Mutating a nanobody against an XRE family regulator

The target is an XRE family transcriptional regulator from Bacillota.

Target sequence: MLRLRQERQQRGLTQVKLSGMTGIASTDISAIENGWKRPYPGWKKRIAKALGVYGPKADQLFEEIR

Starting nanobody: QVQLVESGGGLVQAGGSLRLSCGASGTSGFIYVMGWYRQASGKQRELVASIFSVGYTRYADSVKGRFTISRDNAKNTVYLQMNSLKPEDTAVYYCKADIARGLDDYDYWGQGTQVTVSS

The two are predicted to dock like this:
Amino acid sequence: MLRLRQERQQRGLTQVKLSGMTGIASTDISAIENGWKRPYPGWKKRIAKALGVYGPKADQLFEEIR
Amino acid sequence: QVQLVESGGGLVQAGGSLRLSCGASGTSGFIYVMGWYRQASGKQRELVASIFSVGYTRYADSVKGRFTISRDNAKNTVYLQMNSLKPEDTAVYYCKADIARGLDDYDYWGQGTQVTVSS
Repeated sequence: MLRLRQERQQRGLTQVKLSGMTGIASTDISAIENGWKRPYPGWKKRIAKALGVYGPKADQLFEEIR
Repeated sequence: QVQLVESGGGLVQAGGSLRLSCGASGTSGFIYVMGWYRQASGKQRELVASIFSVGYTRYADSVKGRFTISRDNAKNTVYLQMNSLKPEDTAVYYCKADIARGLDDYDYWGQGTQVTVSS
């Protein structure tokens, strides 16, 4: 499970809402959060912007956590 | 060639109001977020407000309750209604558009418009 799921949930955003904010299909967001799919660099940028996360914290979104 | 054209800046007395507009042209792709940033002399550029195509908004704490961002997706235009202006709001205001094109993400900036709030 990626830190992305935790950060999204803390902001009260569903995967569907994040999908609408980024233009990334919600199935792809689910696959990314579960660690099944590595996001493209442009998708990482869109997701970080949608969460309001910048700099080193943006990179941490895509790291596995317990 | 993506172009962002800001308008509506100027000189206004404290307590007054201004409305900024920014239209995007020459786009090929999905403008998923538009926003306003400002830079006061000698300071770093900071986010003022942003709005996603789905209507989700974000504001700097210093402007909450005073500024309202809105967008017209059909016109690729973003607006910033600035009420209860303070001298501290004096800055160059920049429009930004973030465009999703295929798998990529592109940032475009306007040239900026001066807002000056006199006491």

All structures and mutation effects here come from computation, not from experiment.

The first mutant is R58H/A100D/D104E, numbered sequentially along the chain. In the nanobody, Arg58 hydrogen-bonds to the backbone of target Lys49 and Ala50, Ala100 rests against target Arg46, and the Asp104 backbone bonds to that same arginine. The mutant is predicted to impair binding severely. It has no reliable modelled pose, and no single mutation can be blamed.

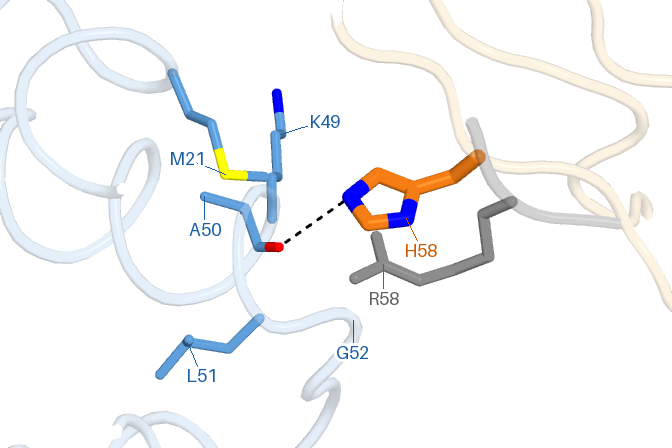
R58H, with the old side chain gray, the new one orange, and target residues including Lys49 and Ala50 blue. Each close-up shows one of several predicted models, with close polar atoms joined by dashes; the text follows the consensus of the predictions, so the two can differ.

F30Q/F52I/D98R touches all three binding loops. Phe30 lies against target Gly23, Phe52 against target Met21 and Ala50, and Asp98 forms a salt bridge with target Lys49. This mutant comes out far behind in the prediction, with no dependable placement. A positive charge facing Lys49 could be responsible, as could the lost aromatic rings.

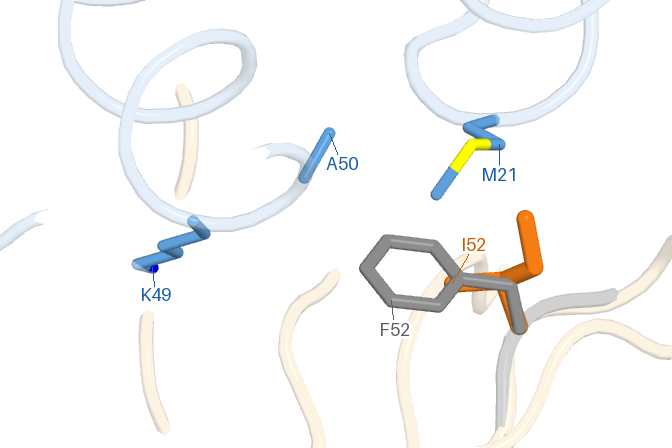
F52I laid onto the parent's pose, beside target Met21, Lys49 and Ala50.

In V54T/Y56W/A100G, the outgoing Val54 touches target Gly20 and Met21, Tyr56 covers target Leu13, Lys17 and Met21, and Ala100 meets target Arg46. The combination underperforms badly in silico. Its pose is uncertain, though disturbed nonpolar packing is a plausible cause.

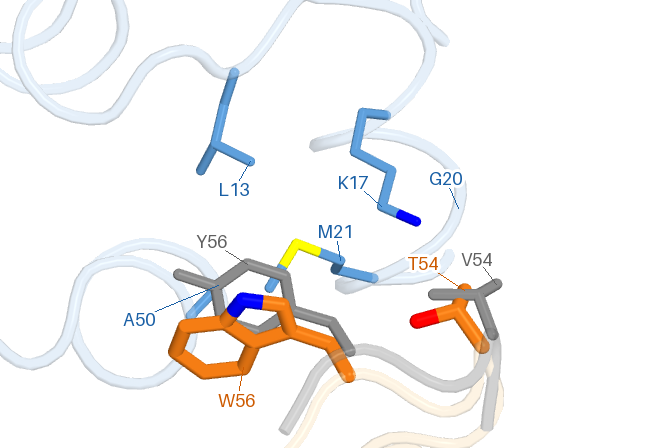
Y56W and V54T near target Leu13, Lys17, Gly20 and Met21.

Y56R changes only the CDR2 tyrosine lying over target Leu13, Lys17 and Met21. Predicted binding is sharply impaired. The arginine still reaches Leu13 and Met21 and adds a hydrogen bond to the backbone of target Arg11, but loses Lys17. A flexible, positive side chain probably suits this greasy, positively edged patch less well than tyrosine.

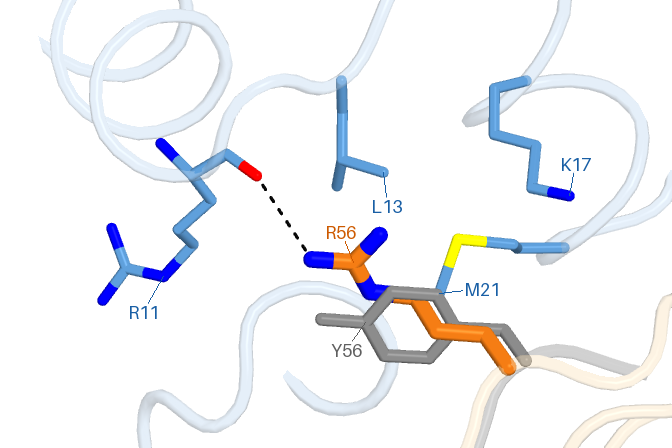
Y56R among target Arg11, Leu13, Lys17 and Met21.

R58W/D104R replaces the arginine bonded to the backbone of target Lys49 and Ala50, and the aspartate whose backbone bonds to target Arg46. The pair falls far behind in the prediction. No trustworthy pose emerges, so contacts cannot explain the loss.

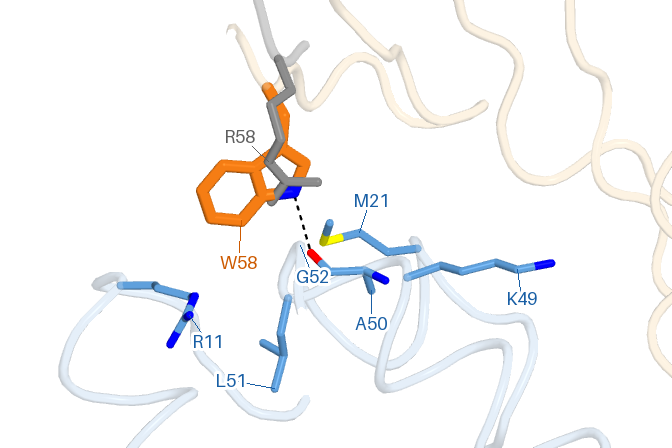
R58W with target Lys49, Ala50, Leu51 and Gly52.

D105N neutralizes a CDR3 aspartate that nestles against target Gly42, Lys45 and Arg46 and pairs with target Lys49. It underperforms in silico. The asparagine hydrogen-bonds to Arg46 and the Gly42 backbone, but the salt bridge is gone. Elsewhere in the nanobody, Asp104 loses its bond to Arg46, and Arg58 trades the backbone of Lys49 for that of target Leu51. The new bonds apparently cannot replace the charge.

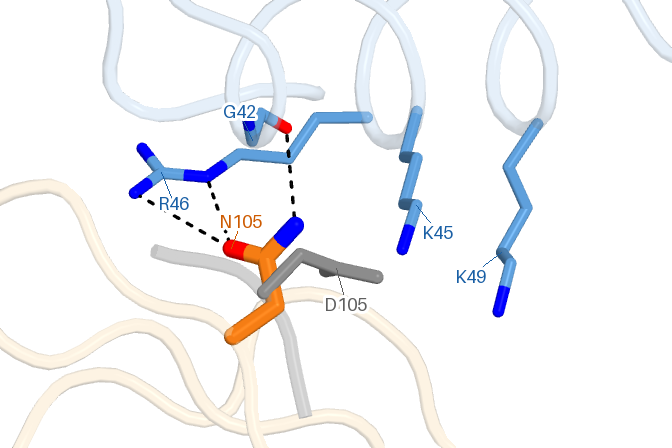
D105N beside target Gly42, Lys45, Arg46 and Lys49.

V54L lengthens the side chain that sits on target Gly20 and Met21. The change is predicted to impair binding greatly. Leucine keeps Gly20 but loses Met21, perhaps because it branches farther from the backbone than valine does.

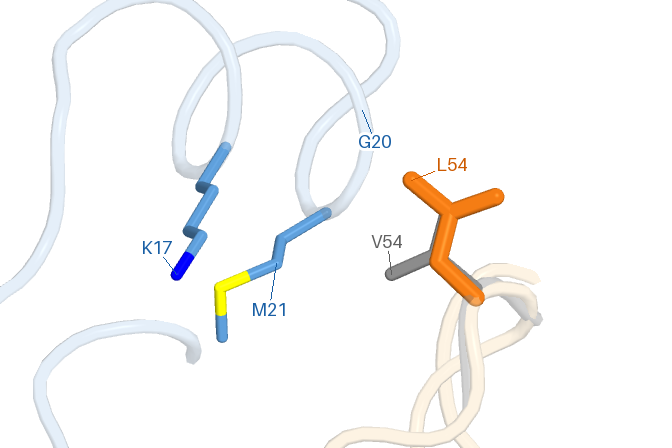
V54L facing target Lys17, Gly20 and Met21.

V54W puts a large ring in place of the same valine on target Gly20 and Met21. In the prediction it comes out far behind, without a convincing pose. Tryptophan may be too bulky this close to the target helix.

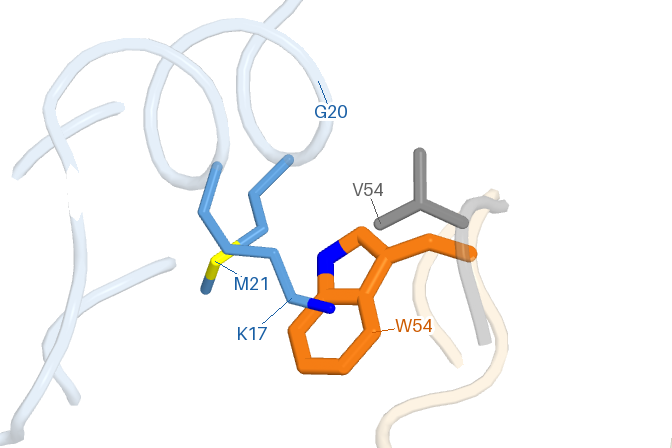
V54W facing target Lys17, Gly20 and Met21.

L103H alters the CDR3 leucine that leans on target Tyr40 and Trp43. It is predicted to improve binding, and the mutant becomes the parent sequence. Histidine touches the same residues, so the contacts alone do not explain the gain, although its flat, polar ring may pair better with these aromatics.

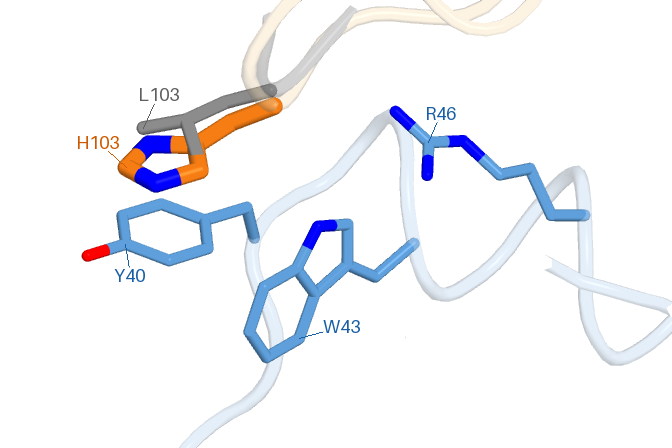
L103H with target Tyr40, Trp43 and Arg46.

H103L/D105S reverts the histidine on target Tyr40 and Trp43 and replaces the aspartate paired with target Lys49. It underperforms heavily in silico. Leucine keeps the aromatic contacts, while serine touches target Lys45 and Arg46 but gives up Gly42 and the salt bridge. Nanobody Tyr32 now meets Lys49. The reversion presumably costs the earlier gain, and the missing charge probably adds to that, as D105N suggests.

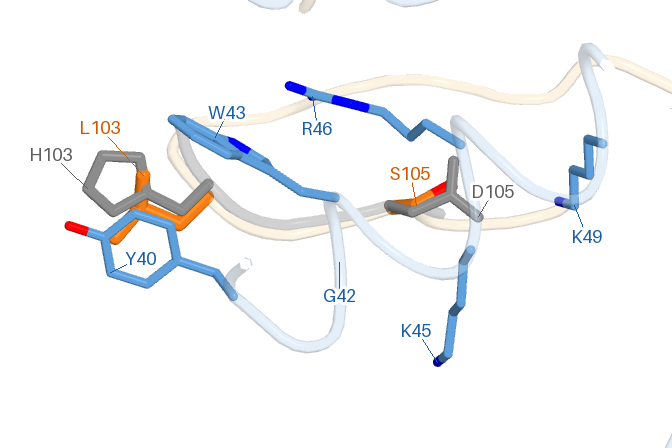
D105S and H103L near target Tyr40, Trp43, Lys45, Arg46 and Lys49.

V54I/R58Y/D107E changes the valine on target Gly20 and Met21, the arginine bonded to the target backbone at Lys49 and Ala50, and an aspartate salt-bridged to Lys49. The mutant comes out ahead in the prediction, and all three mutations enter the parent sequence. Ile54 retains valine's contacts and adds target Lys17, possibly because it extends valine's shape while keeping the early branch that leucine lacks. Tyr58 lies against target Ala50 and Gly52 and hydrogen-bonds to their backbone. Glu107 preserves the salt bridge, and nanobody Tyr32 gains a hydrogen bond to Lys49. The credit cannot be assigned to any one mutation.

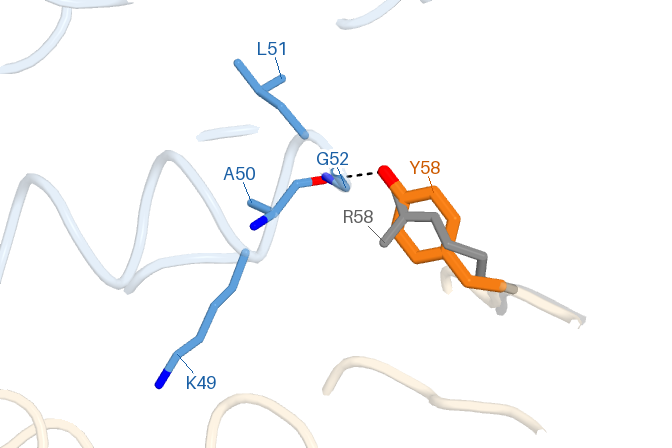
R58Y beside target Lys49, Ala50, Leu51 and Gly52.

D104H swaps the aspartate whose backbone bonds to target Arg46. Predicted binding is essentially unchanged, and the parent sequence stays. Histidine only grazes target Gly42 and Arg46, suggesting that neither this charge nor the bond is crucial.

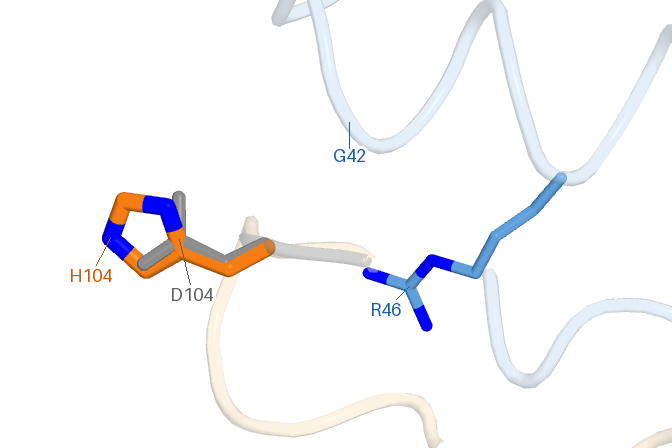
D104H near target Gly42 and Arg46.

A100V enlarges the alanine tucked against target Arg46. The prediction puts it far behind. No reliable pose is found, and a likely reading is that the site has no room for a branched side chain.

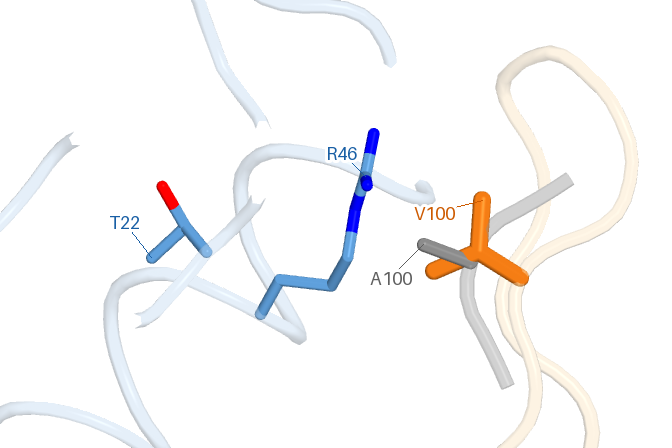
A100V with target Thr22 and Arg46.

R101Y replaces a CDR3 arginine that merely brushes target Arg46. It performs about level with the parent sequence in silico and is not kept. Tyrosine is just as peripheral, which may explain the indifference, although nanobody Tyr32 loses its hydrogen bond to target Lys49.

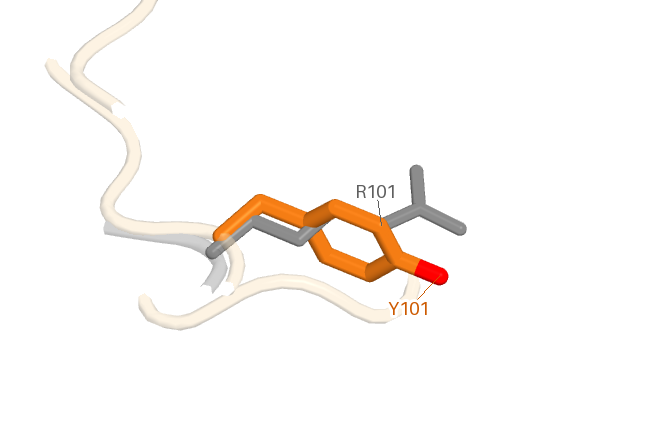
R101Y, with no target residue close enough to draw.

F52Q/Y56K/G102E removes rings that, in the parent sequence, cover target Met21, Lys49 and Ala50 (Phe52) and target Leu13 and Met21 (Tyr56), along with a glycine whose backbone bonds to target Arg46. Binding is predicted to be severely impaired, and the pose is unresolved. Lost aromatic packing or crowding at position 102 could each contribute.

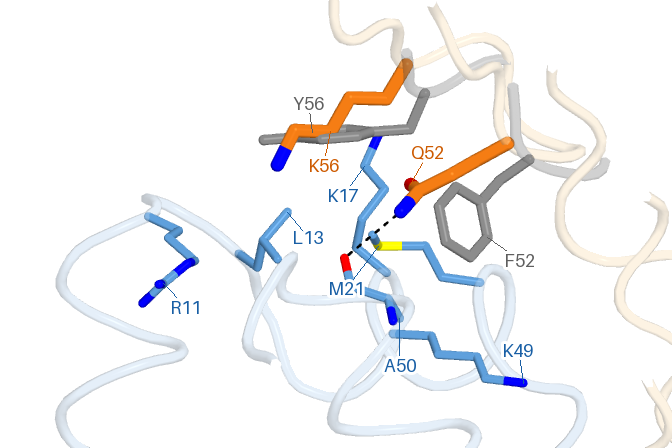
F52Q and Y56K near target Leu13, Met21, Lys49 and Ala50.

V33L/S53H changes Val33 in CDR1, which has no consistent target contact, and Ser53 in CDR2, which skims target Gly20. The mutant outperforms the parent sequence in silico, and both mutations are kept. Leu33 now reaches target Lys49, while His53 makes no lasting contact. Extra packing on the lysine is a plausible reason, but neither mutation is tested alone.

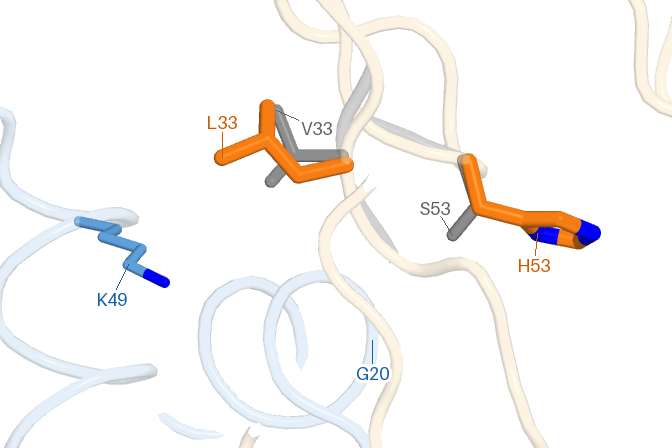
V33L and S53H with target Gly20 and Lys49.

The best design is therefore V33L/S53H/V54I/R58Y/L103H/D107E, which comes out far ahead of the starting nanobody in the prediction and has a confidently modelled interface.

Final nanobody: QVQLVESGGGLVQAGGSLRLSCGASGTSGFIYLMGWYRQASGKQRELVASIFHIGYTYYADSVKGRFTISRDNAKNTVYLQMNSLKPEDTAVYYCKADIARGHDDYEYWGQGTQVTVSS

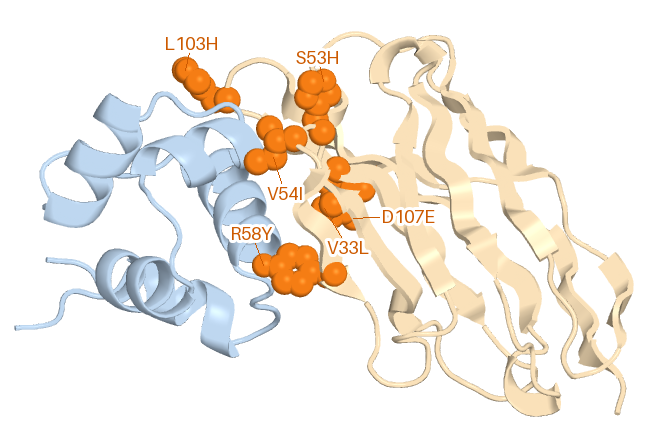
The final complex, with the target pale blue, the nanobody pale orange and the mutated side chains as orange spheres.

The predictions favor a binder that surrounds target Lys49 with acidic side chains at 98, 105 and 107, with Tyr32 and Leu33 alongside. The evidence for charge is clearest at 105. Around target Met21, they favor aromatic Phe52 and Tyr56 and a nonpolar, beta-branched valine or isoleucine at 54. Tyr58 fits the exposed target backbone at Ala50 and Gly52, and histidine is preferred to leucine at 103, against target Tyr40 and Trp43. Beside target Arg46, the best design keeps Ala100 and Gly102 small, while 101 and 104 each tolerate the single substitution tried.

The changes to avoid, according to the predictions, are neutralizing 105, enlarging 100, putting leucine or tryptophan at 54, and trading Tyr56 for a positively charged side chain.